An exposed β-strand beside a helix poses a mixed chemical problem: the strand offers backbone groups that need hydrogen-bond partners, while the side chains between strand and helix form a largely nonpolar surface. That was the site on this target, an acylphosphatase from a Spirochaetaceae bacterium.

Target sequence: MDEKPVKAFTATVTGRVQGVGFRFSTQRKAKELGLSGFVQNRMDGAVRVVAEGNPEALSLLATWLSKGPPGAFVRNVHIENHQPHGSYNGFTVEF

Starting nanobody: QVQLVESGGGSVQAGGSLRLSCAASGQTSSIKLVGWFRQAPGKEREGVAALIPDLDIPYYADSVKGRFTVSLDNAKNTVYLQMNSLKPEDTALYYCAAARRAIINRIRESNFDYWGQGTQVTVSA

Structure prediction before any mutation:
């Protein structure tokens, strides 16, 4: 069986992105894509998304984050790669 | 300091293919995003595609989705743009650019720190 590579990133999403259902929509999308990690609001108004999984799924999530749910206005999506954590249980909303 | 050298441009008939190369040298560890831009005569330069090298995550403008593919050869510090199903509208001077920050939701000139000199692509009907 093929072993798919696991990659990870942290995305910092800025704009009008809090109070518009962004976190729960991100969780839904990430679960559809089979990704693990979490999403949280930052005190500075940004949304932080940590995601791990196969690179194709990560790319699809990154594309979705560039738009977000209806009602959001996404200014920037800044992505930083890092080593996979490897121990996340599903994809959660953190507070 | 980073230097970028494009190659692979040329002339091709509509429906044809070309592969552009962007070879990076210098302080390449600082590069977090590589982008391709193009400028047709009399038009503004527009973003075409971008790639996060460390994650191999591509991003494409709507006008080229499904026809263009960006990829990376880590051993050669080279990013490729494979252009298939070329149209006369794709005729332009194509530029490679690199950025120290991976901002992916828009391929904007202002986000890119280093630029190549460009390579011409001409697509005839």
């Amino acid at each position: 069986m093929d072993e798919k590579p696991v990659k990870a990133f942290t995305a910092t999403v800025t704009g009008r992105v809090q109070g518009v259902g962004f976190r729960f929509s991100t969780q839904r999308k990430a679960k559809e894509l089979g990704l693990s990690g979490f999403v949280q609001n930052r005190m500075d108004g940004a949304v932080r998304v940590v995601a791990e999984g196969n690179p194709e799924a990560l790319s699809l999530l990154a594309t979705w984050l560039s738009k977000g749910p209806p009602g959001a206005f996404v200014r920037n999506v800044h992505i930083e790669n890092h080593q996979p954590h490897g121990s996340y249980n599903g994809f959660t909303v953190e507070f | 300091q980073v230097q970028l050298v494009e190659s692979g441009g040329g002339s091709v008939q509509a429906g044809g293919s070309l592969r552009l190369s962007c070879a990076a040298s210098g302080q390449t560890s600082s590069i977090k995003l590589v982008g391709w831009f193009r400028q047709a005569p009399g038009k503004e330069r527009e973003g075409v595609a971008a790639l996060i090298p460390d994650l191999d995550i591509p991003y494409y403008a709507d006008s080229v989705k499904g026809r263009f593919t960006v990829s990376l050869d880590n051993a050669k510090n080279t990013v490729y743009l494979q252009m298939n199903s070329l149209k006369p509208e794709d005729t332009a001077l194509y530029y490679c650019a690199a950025a120290r920050r991976a901002i992916i939701n828009r391929i904007r000139e202002s986000n890119f720190d280093y630029w190549g000199q460009g390579t011409q692509v001409t697509v005839s009907a």

Residues are numbered sequentially along each chain, not by an antibody scheme. All structures and effects described here came from computational prediction, and none was measured.

In the starting model, the nanobody's CDR3 ran along the target strand from Arg75 to Ile79, while CDR2 lay against target Phe9, Ser59, Ile79 and Asn81. Each variant was compared with the template, meaning the best design up to that point.

## T28I in CDR1

Versus the template, the T28I variant was predicted to bind about equally well. Neither threonine nor isoleucine made lasting contact with the target, so the extra hydrophobic surface had no evident partner. Thr28 was kept.

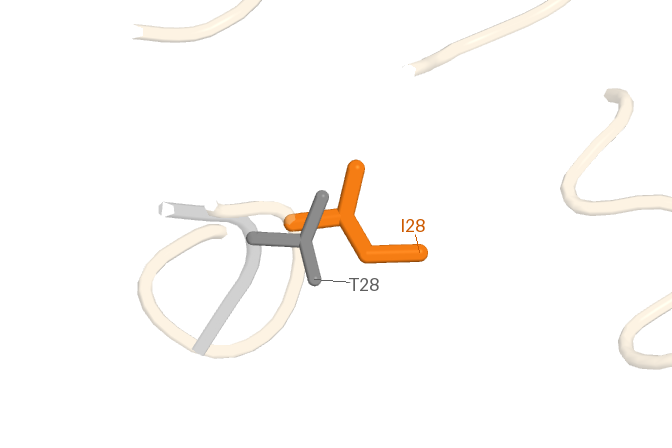
T28I, with no target residue close enough to draw; close-ups show the old side chain in gray, the new in orange and target residues in blue. These views use one predicted model apiece and draw its polar contacts as dashes; the discussion ignores those that don't recur across predictions.

## R101E in CDR3

With R101E made, the modelled grip stayed about as tight as the template's. Arginine and glutamate both only grazed target His78. Indifference to a charge reversal suggested that charge mattered little here, and Arg101 stayed.

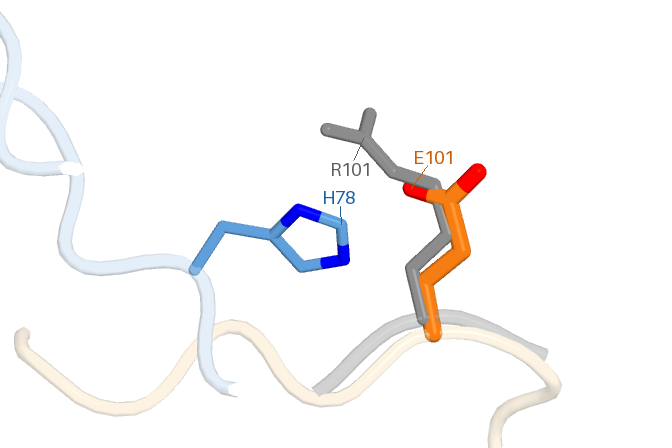
R101E beside target His78.

## I57D in CDR2

I57D appeared to hurt predicted binding badly. Binder Ile57 had rested against target Phe9 and Ser59, and the aspartate variant could not be placed reliably. A carboxylate is costly to strip of water and probably made a poor neighbour for the aromatic ring. The change was dropped.

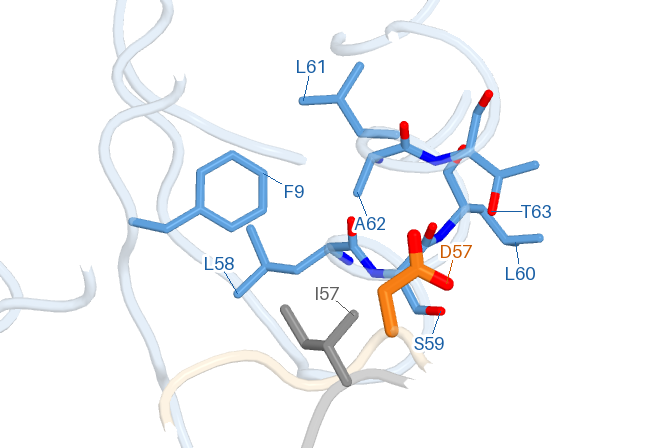
I57D overlaid on the template's pose, near target Phe9, Leu58, Ser59 and Ala62.

## N105F in CDR3

The N105F variant was predicted to be a far weaker binder than the template. Binder Asn105 had hydrogen-bonded to the backbone of target Arg75 and Val77 while touching Ser66 and Asn76. Phenylalanine's ring cannot supply those bonds, which may explain why no convincing complex emerged. Asn105 was retained.

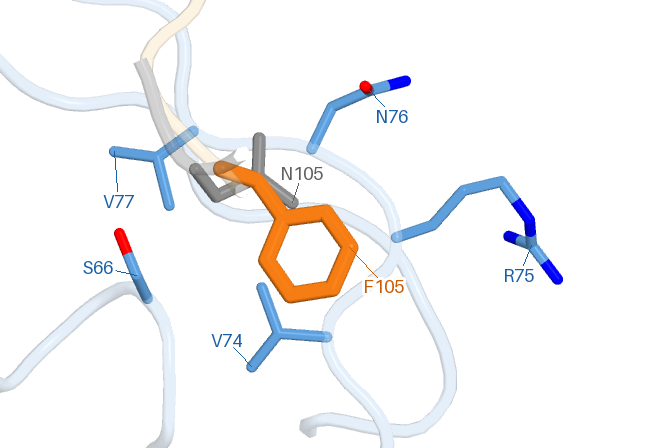
N105F with target Ser66 and Val74 through Val77.

## A102L in CDR3

Once A102L was made, the computed grip loosened drastically, and the binder's placement became uncertain. Binder Ala102 had sat against target Ile79, joined to it backbone to backbone. Leucine has the same backbone groups, so its bulk probably interfered with that close approach. Alanine stayed.

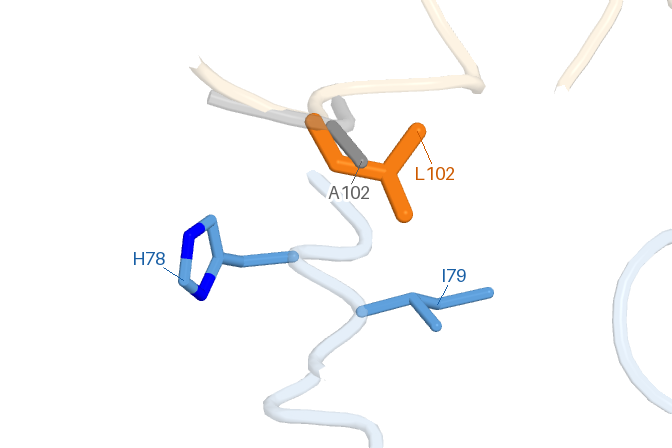
A102L next to target His78 and Ile79.

## I103G in CDR3

I103G looked very damaging to predicted binding. Binder Ile103 had leaned on target Asn76, and with glycine the model found no dependable arrangement. Glycine both removes the side chain and frees the backbone, so lost contact and a floppier loop were each plausible causes. It was not adopted.

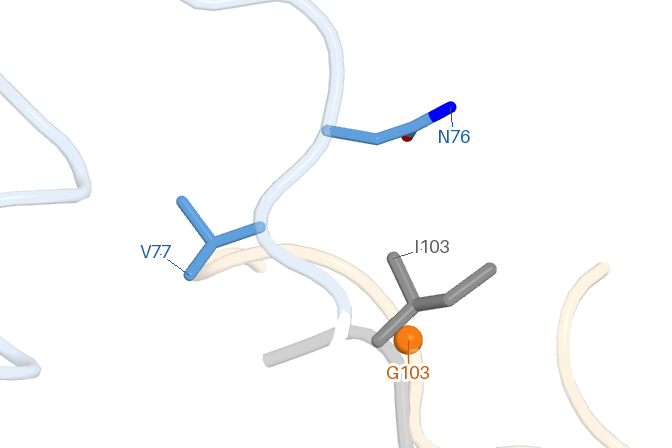
I103G overlaid on the template's pose, beside target Asn76 and Val77.

## L55Q in CDR2

Against the template, L55Q was modelled as the weaker binder. Binder Leu55 had touched target Phe9 and Asn81. Glutamine kept Asn81, reached Lys7 and hydrogen-bonded to the Ala8 backbone, but left Phe9. The new polar contact apparently did not repay the lost hydrophobic one, and leucine remained.

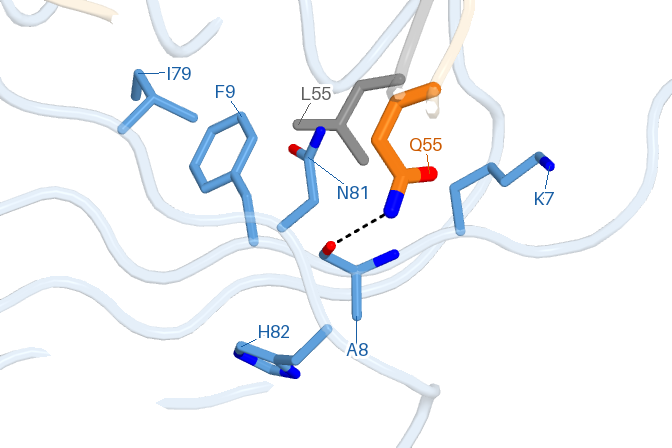
L55Q among target Lys7, Ala8, Phe9 and Asn81.

## I104A in CDR3

With I104A, the binder was expected to hold far more loosely than the template. Binder Ile104 had bridged helix and strand, contacting target Ala62, Val77 and Ile79 and pairing with the Val77 backbone. The alanine variant had no trustworthy docked position, probably because a methyl group could not fill that nonpolar space. Ile104 was kept.

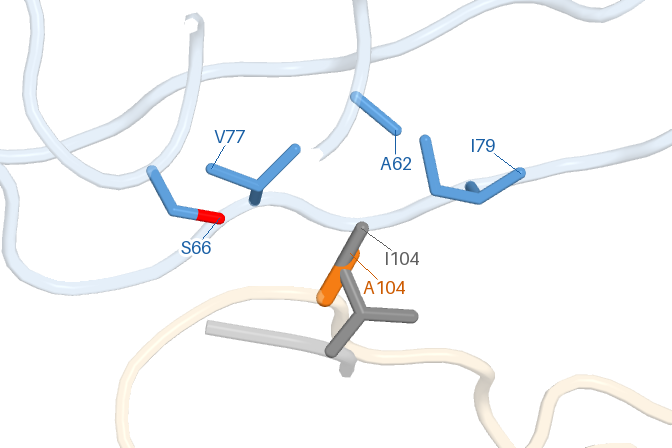
I104A facing target Ala62, Ser66, Val77 and Ile79.

## L55N in CDR2

L55N seemed to hurt predicted binding and was set aside. Asparagine hydrogen-bonded to target Asn81, and binder Tyr59 gained contact with target Ala62, but position 55 again lost target Phe9. Both amides had traded that ring for a hydrogen bond, suggesting that the hydrophobic contact was worth more.

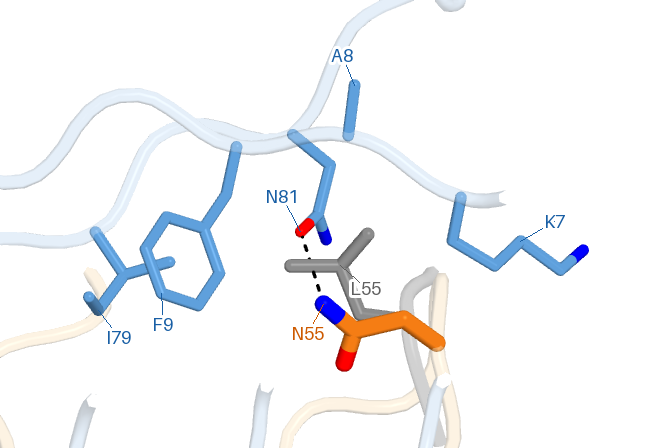
L55N near target Phe9, Ile79 and Asn81.

## Y59W in CDR2

The Y59W variant was predicted to bind more strongly than the template. Binder Tyr59 had only brushed target Ser66, and tryptophan made no persistent contact with the target, so the contacts did not explain the gain. This variant became the template.

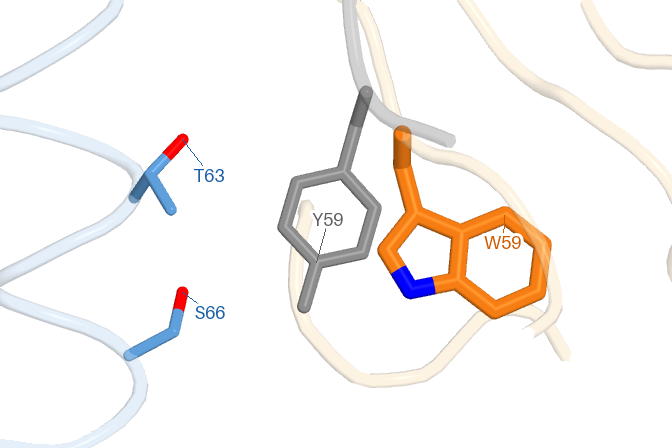
Y59W with target Thr63 and Ser66.

## I103L in CDR3

Once I103L was made, the modelled grip was looser. In this template, binder Ile103 touched both target Asn76 and His78, whereas leucine reached only His78. The side chains are isomers, which pointed to shape: isoleucine's β-branch favors an extended backbone, an advantage that glycine also lacked. Isoleucine stayed.

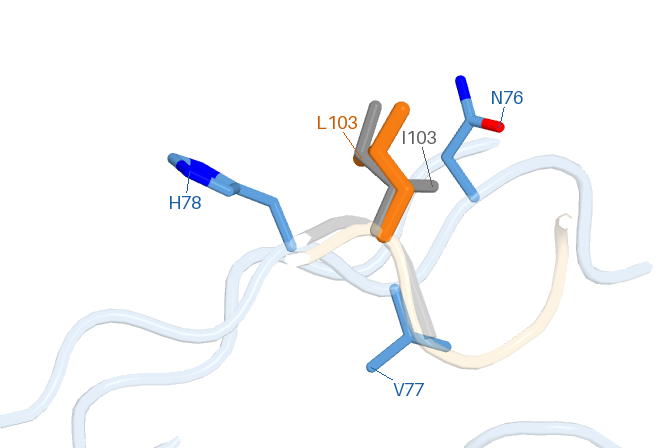
I103L alongside target Asn76, Val77 and His78.

## I52Y in CDR2

I52Y appeared to help predicted binding. Tyrosine preserved isoleucine's contact with target Ile79 and added a hydrogen bond to Asn81, its ring and hydroxyl suiting a spot where nonpolar and polar surfaces meet.

The neighbours also shifted. Binder Leu55 left target Asn81 and gained Pro55 and Leu58, and binder Arg106 met target Arg75. Meanwhile, binder Asp54 lost its hydrogen bond to target Asn81, and binder Ile57 lost target Phe9. The benefit may therefore have reflected the whole rearrangement. Tyr52 was carried forward.

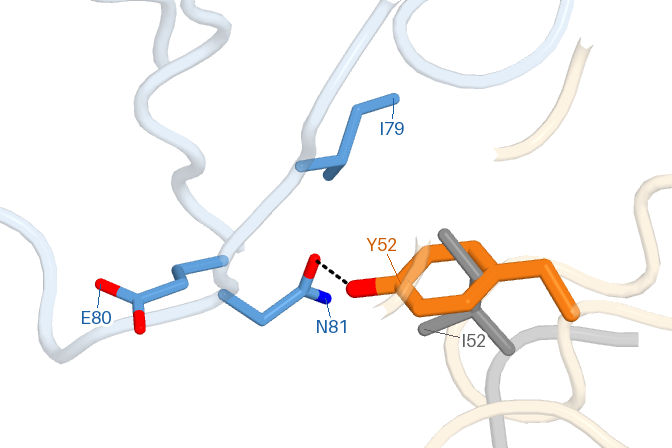
I52Y beside target Ile79, Glu80 and Asn81.

## N105L in CDR3

Compared with the template, N105L was computed to bind far more weakly, with no well-defined complex. Leucine is close to asparagine in size but cannot make its side-chain hydrogen bonds to the backbone of target Arg75 and Val77. Bulk alone was thus an unlikely explanation at this position. Asparagine remained.

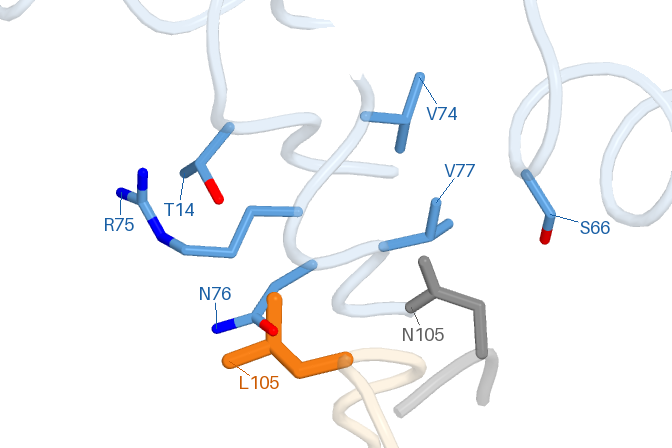
N105L overlaid on the template's pose, near target Ser66 and Val74 through Val77.

## D54E in CDR2

With D54E made, the predicted grip tightened. Binder residue 54 kept its backbone hydrogen bond to target Lys7, and the longer side chain now lay against Asn81. Binder Tyr52 also gained a hydrogen bond to the target Asn81 backbone. The extra methylene seemed to improve the fit without altering the charge, and Glu54 joined the template.

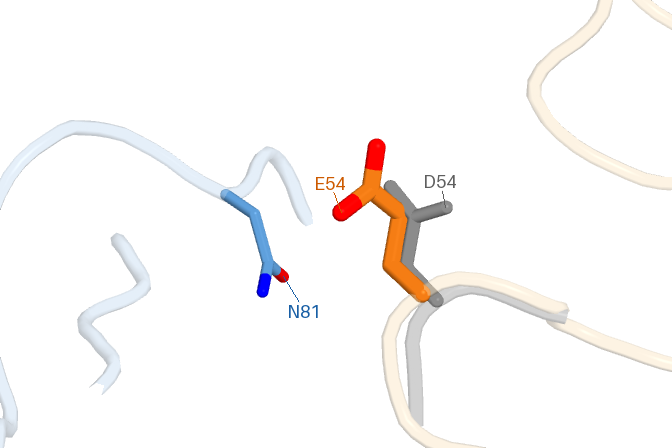
D54E next to target Asn81.

## N105E in CDR3

N105E looked severely harmful to predicted binding, leaving the binder without a credible placement. Glutamate is polar, but it is longer than asparagine, charged, and unable to donate hydrogen bonds. It probably could not replace the amide against the backbone of target Arg75 and Val77, and was discarded.

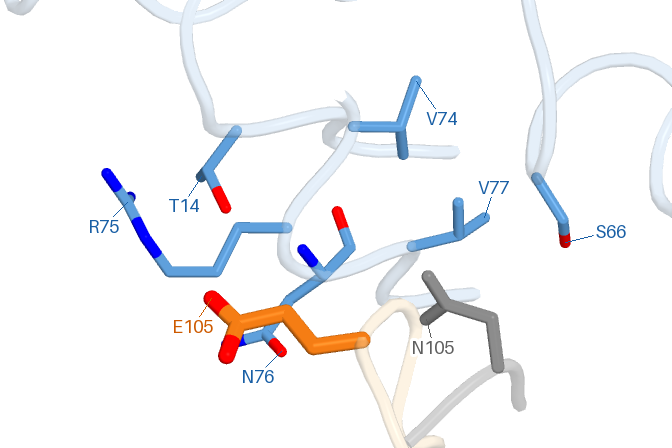
N105E overlaid on the template's pose, with target Thr14, Ser66 and Val74 through Val77.

## N105W in CDR3

The N105W variant was modelled as much weaker than the template, again without a reliable complex. Tryptophan has an NH donor, but on a large, rigid ring unlikely to reproduce asparagine's bonds to target Arg75 and Val77. Every replacement tried here was consistent with a need for the compact amide, which was kept.

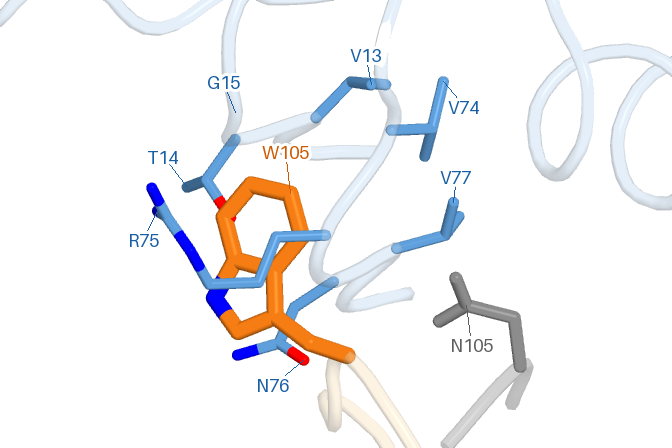
N105W overlaid on the template's pose, near target Val13 through Gly15 and Val74 through Val77.

## E54L in CDR2

Once E54L was made, the expected grip became far looser and the binding position uncertain. Binder Glu54 had touched target Asn81 and bonded to Lys7 through its own backbone, which leucine could in principle also do. The contacts therefore did not fully explain the loss, though a polar or acidic group may have suited the lysine's surroundings. Glutamate stayed.

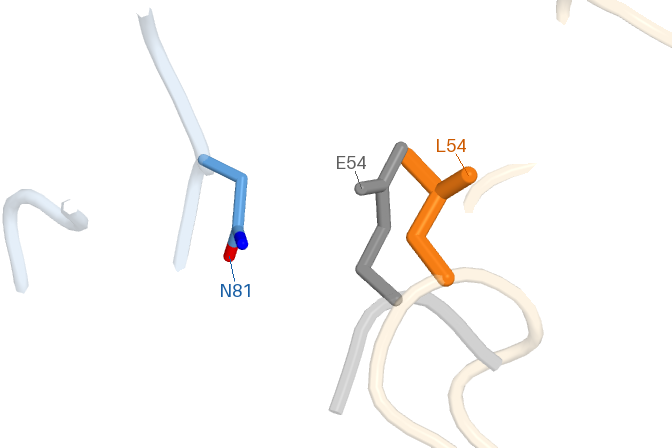
E54L overlaid on the template's pose, beside target Asn81.

## A102S in CDR3

A102S seemed to hurt predicted binding and was not kept. Serine preserved the backbone pairing with target Ile79 and added a hydrogen bond to that residue's backbone, but binder Arg101 lost contact with target His78. Even a hydroxyl may have disturbed the close fit, as leucine's bulk apparently had more severely.

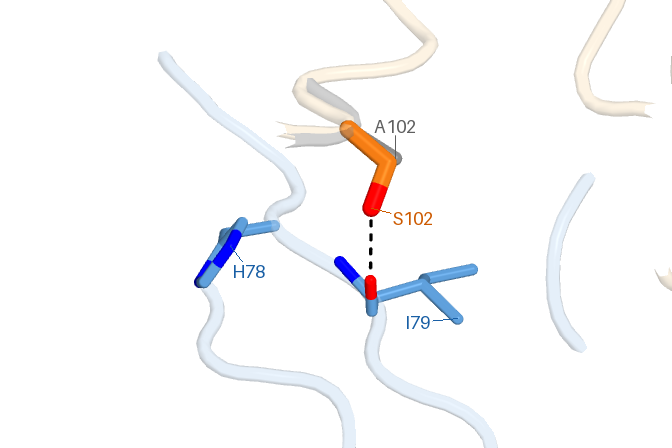
A102S with target His78 and Ile79.

## The resulting design

The best design overall carried I52Y+D54E+Y59W. It was predicted to bind far better than the starting nanobody, with a confidently modelled interface.

Final sequence: QVQLVESGGGSVQAGGSLRLSCAASGQTSSIKLVGWFRQAPGKEREGVAALYPELDIPWYADSVKGRFTVSLDNAKNTVYLQMNSLKPEDTALYYCAAARRAIINRIRESNFDYWGQGTQVTVSA

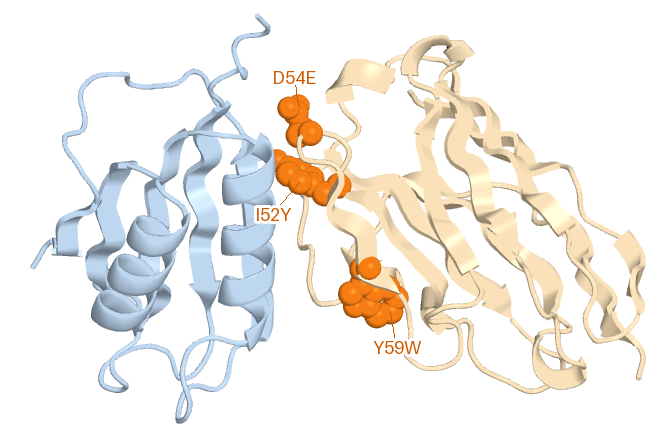
The final complex, with the target in pale blue, the binder in pale orange and the side chains changed by I52Y+D54E+Y59W as orange spheres.

## What this target wants

The predictions favored a CDR3 fitted closely to the target strand. That meant a small alanine at binder position 102 against target Ile79, β-branched isoleucine at 103 over target Asn76 and His78, and a substantial hydrophobe, Ile104, between target Ala62, Val77 and Ile79. Binder Asn105 supplied the amide that bonded to the backbone of target Arg75 and Val77.

In CDR2, they favored Tyr52 spanning target Ile79 and Asn81, Glu54 near target Lys7 and Asn81, and nonpolar side chains at 55 and 57 facing target Phe9 and the helix. Binder Trp59 was preferred for reasons the contacts left open, while positions 28 and 101 tolerated the changes tried.

They argued against enlarging binder residue 102, trimming 103 or 104, replacing Asn105, or putting leucine at 54, amides at 55 or aspartate at 57. New hydrogen bonds accompanied gains when the hydrophobic contact at that position survived, as with Tyr52, but were no guarantee of better predicted binding.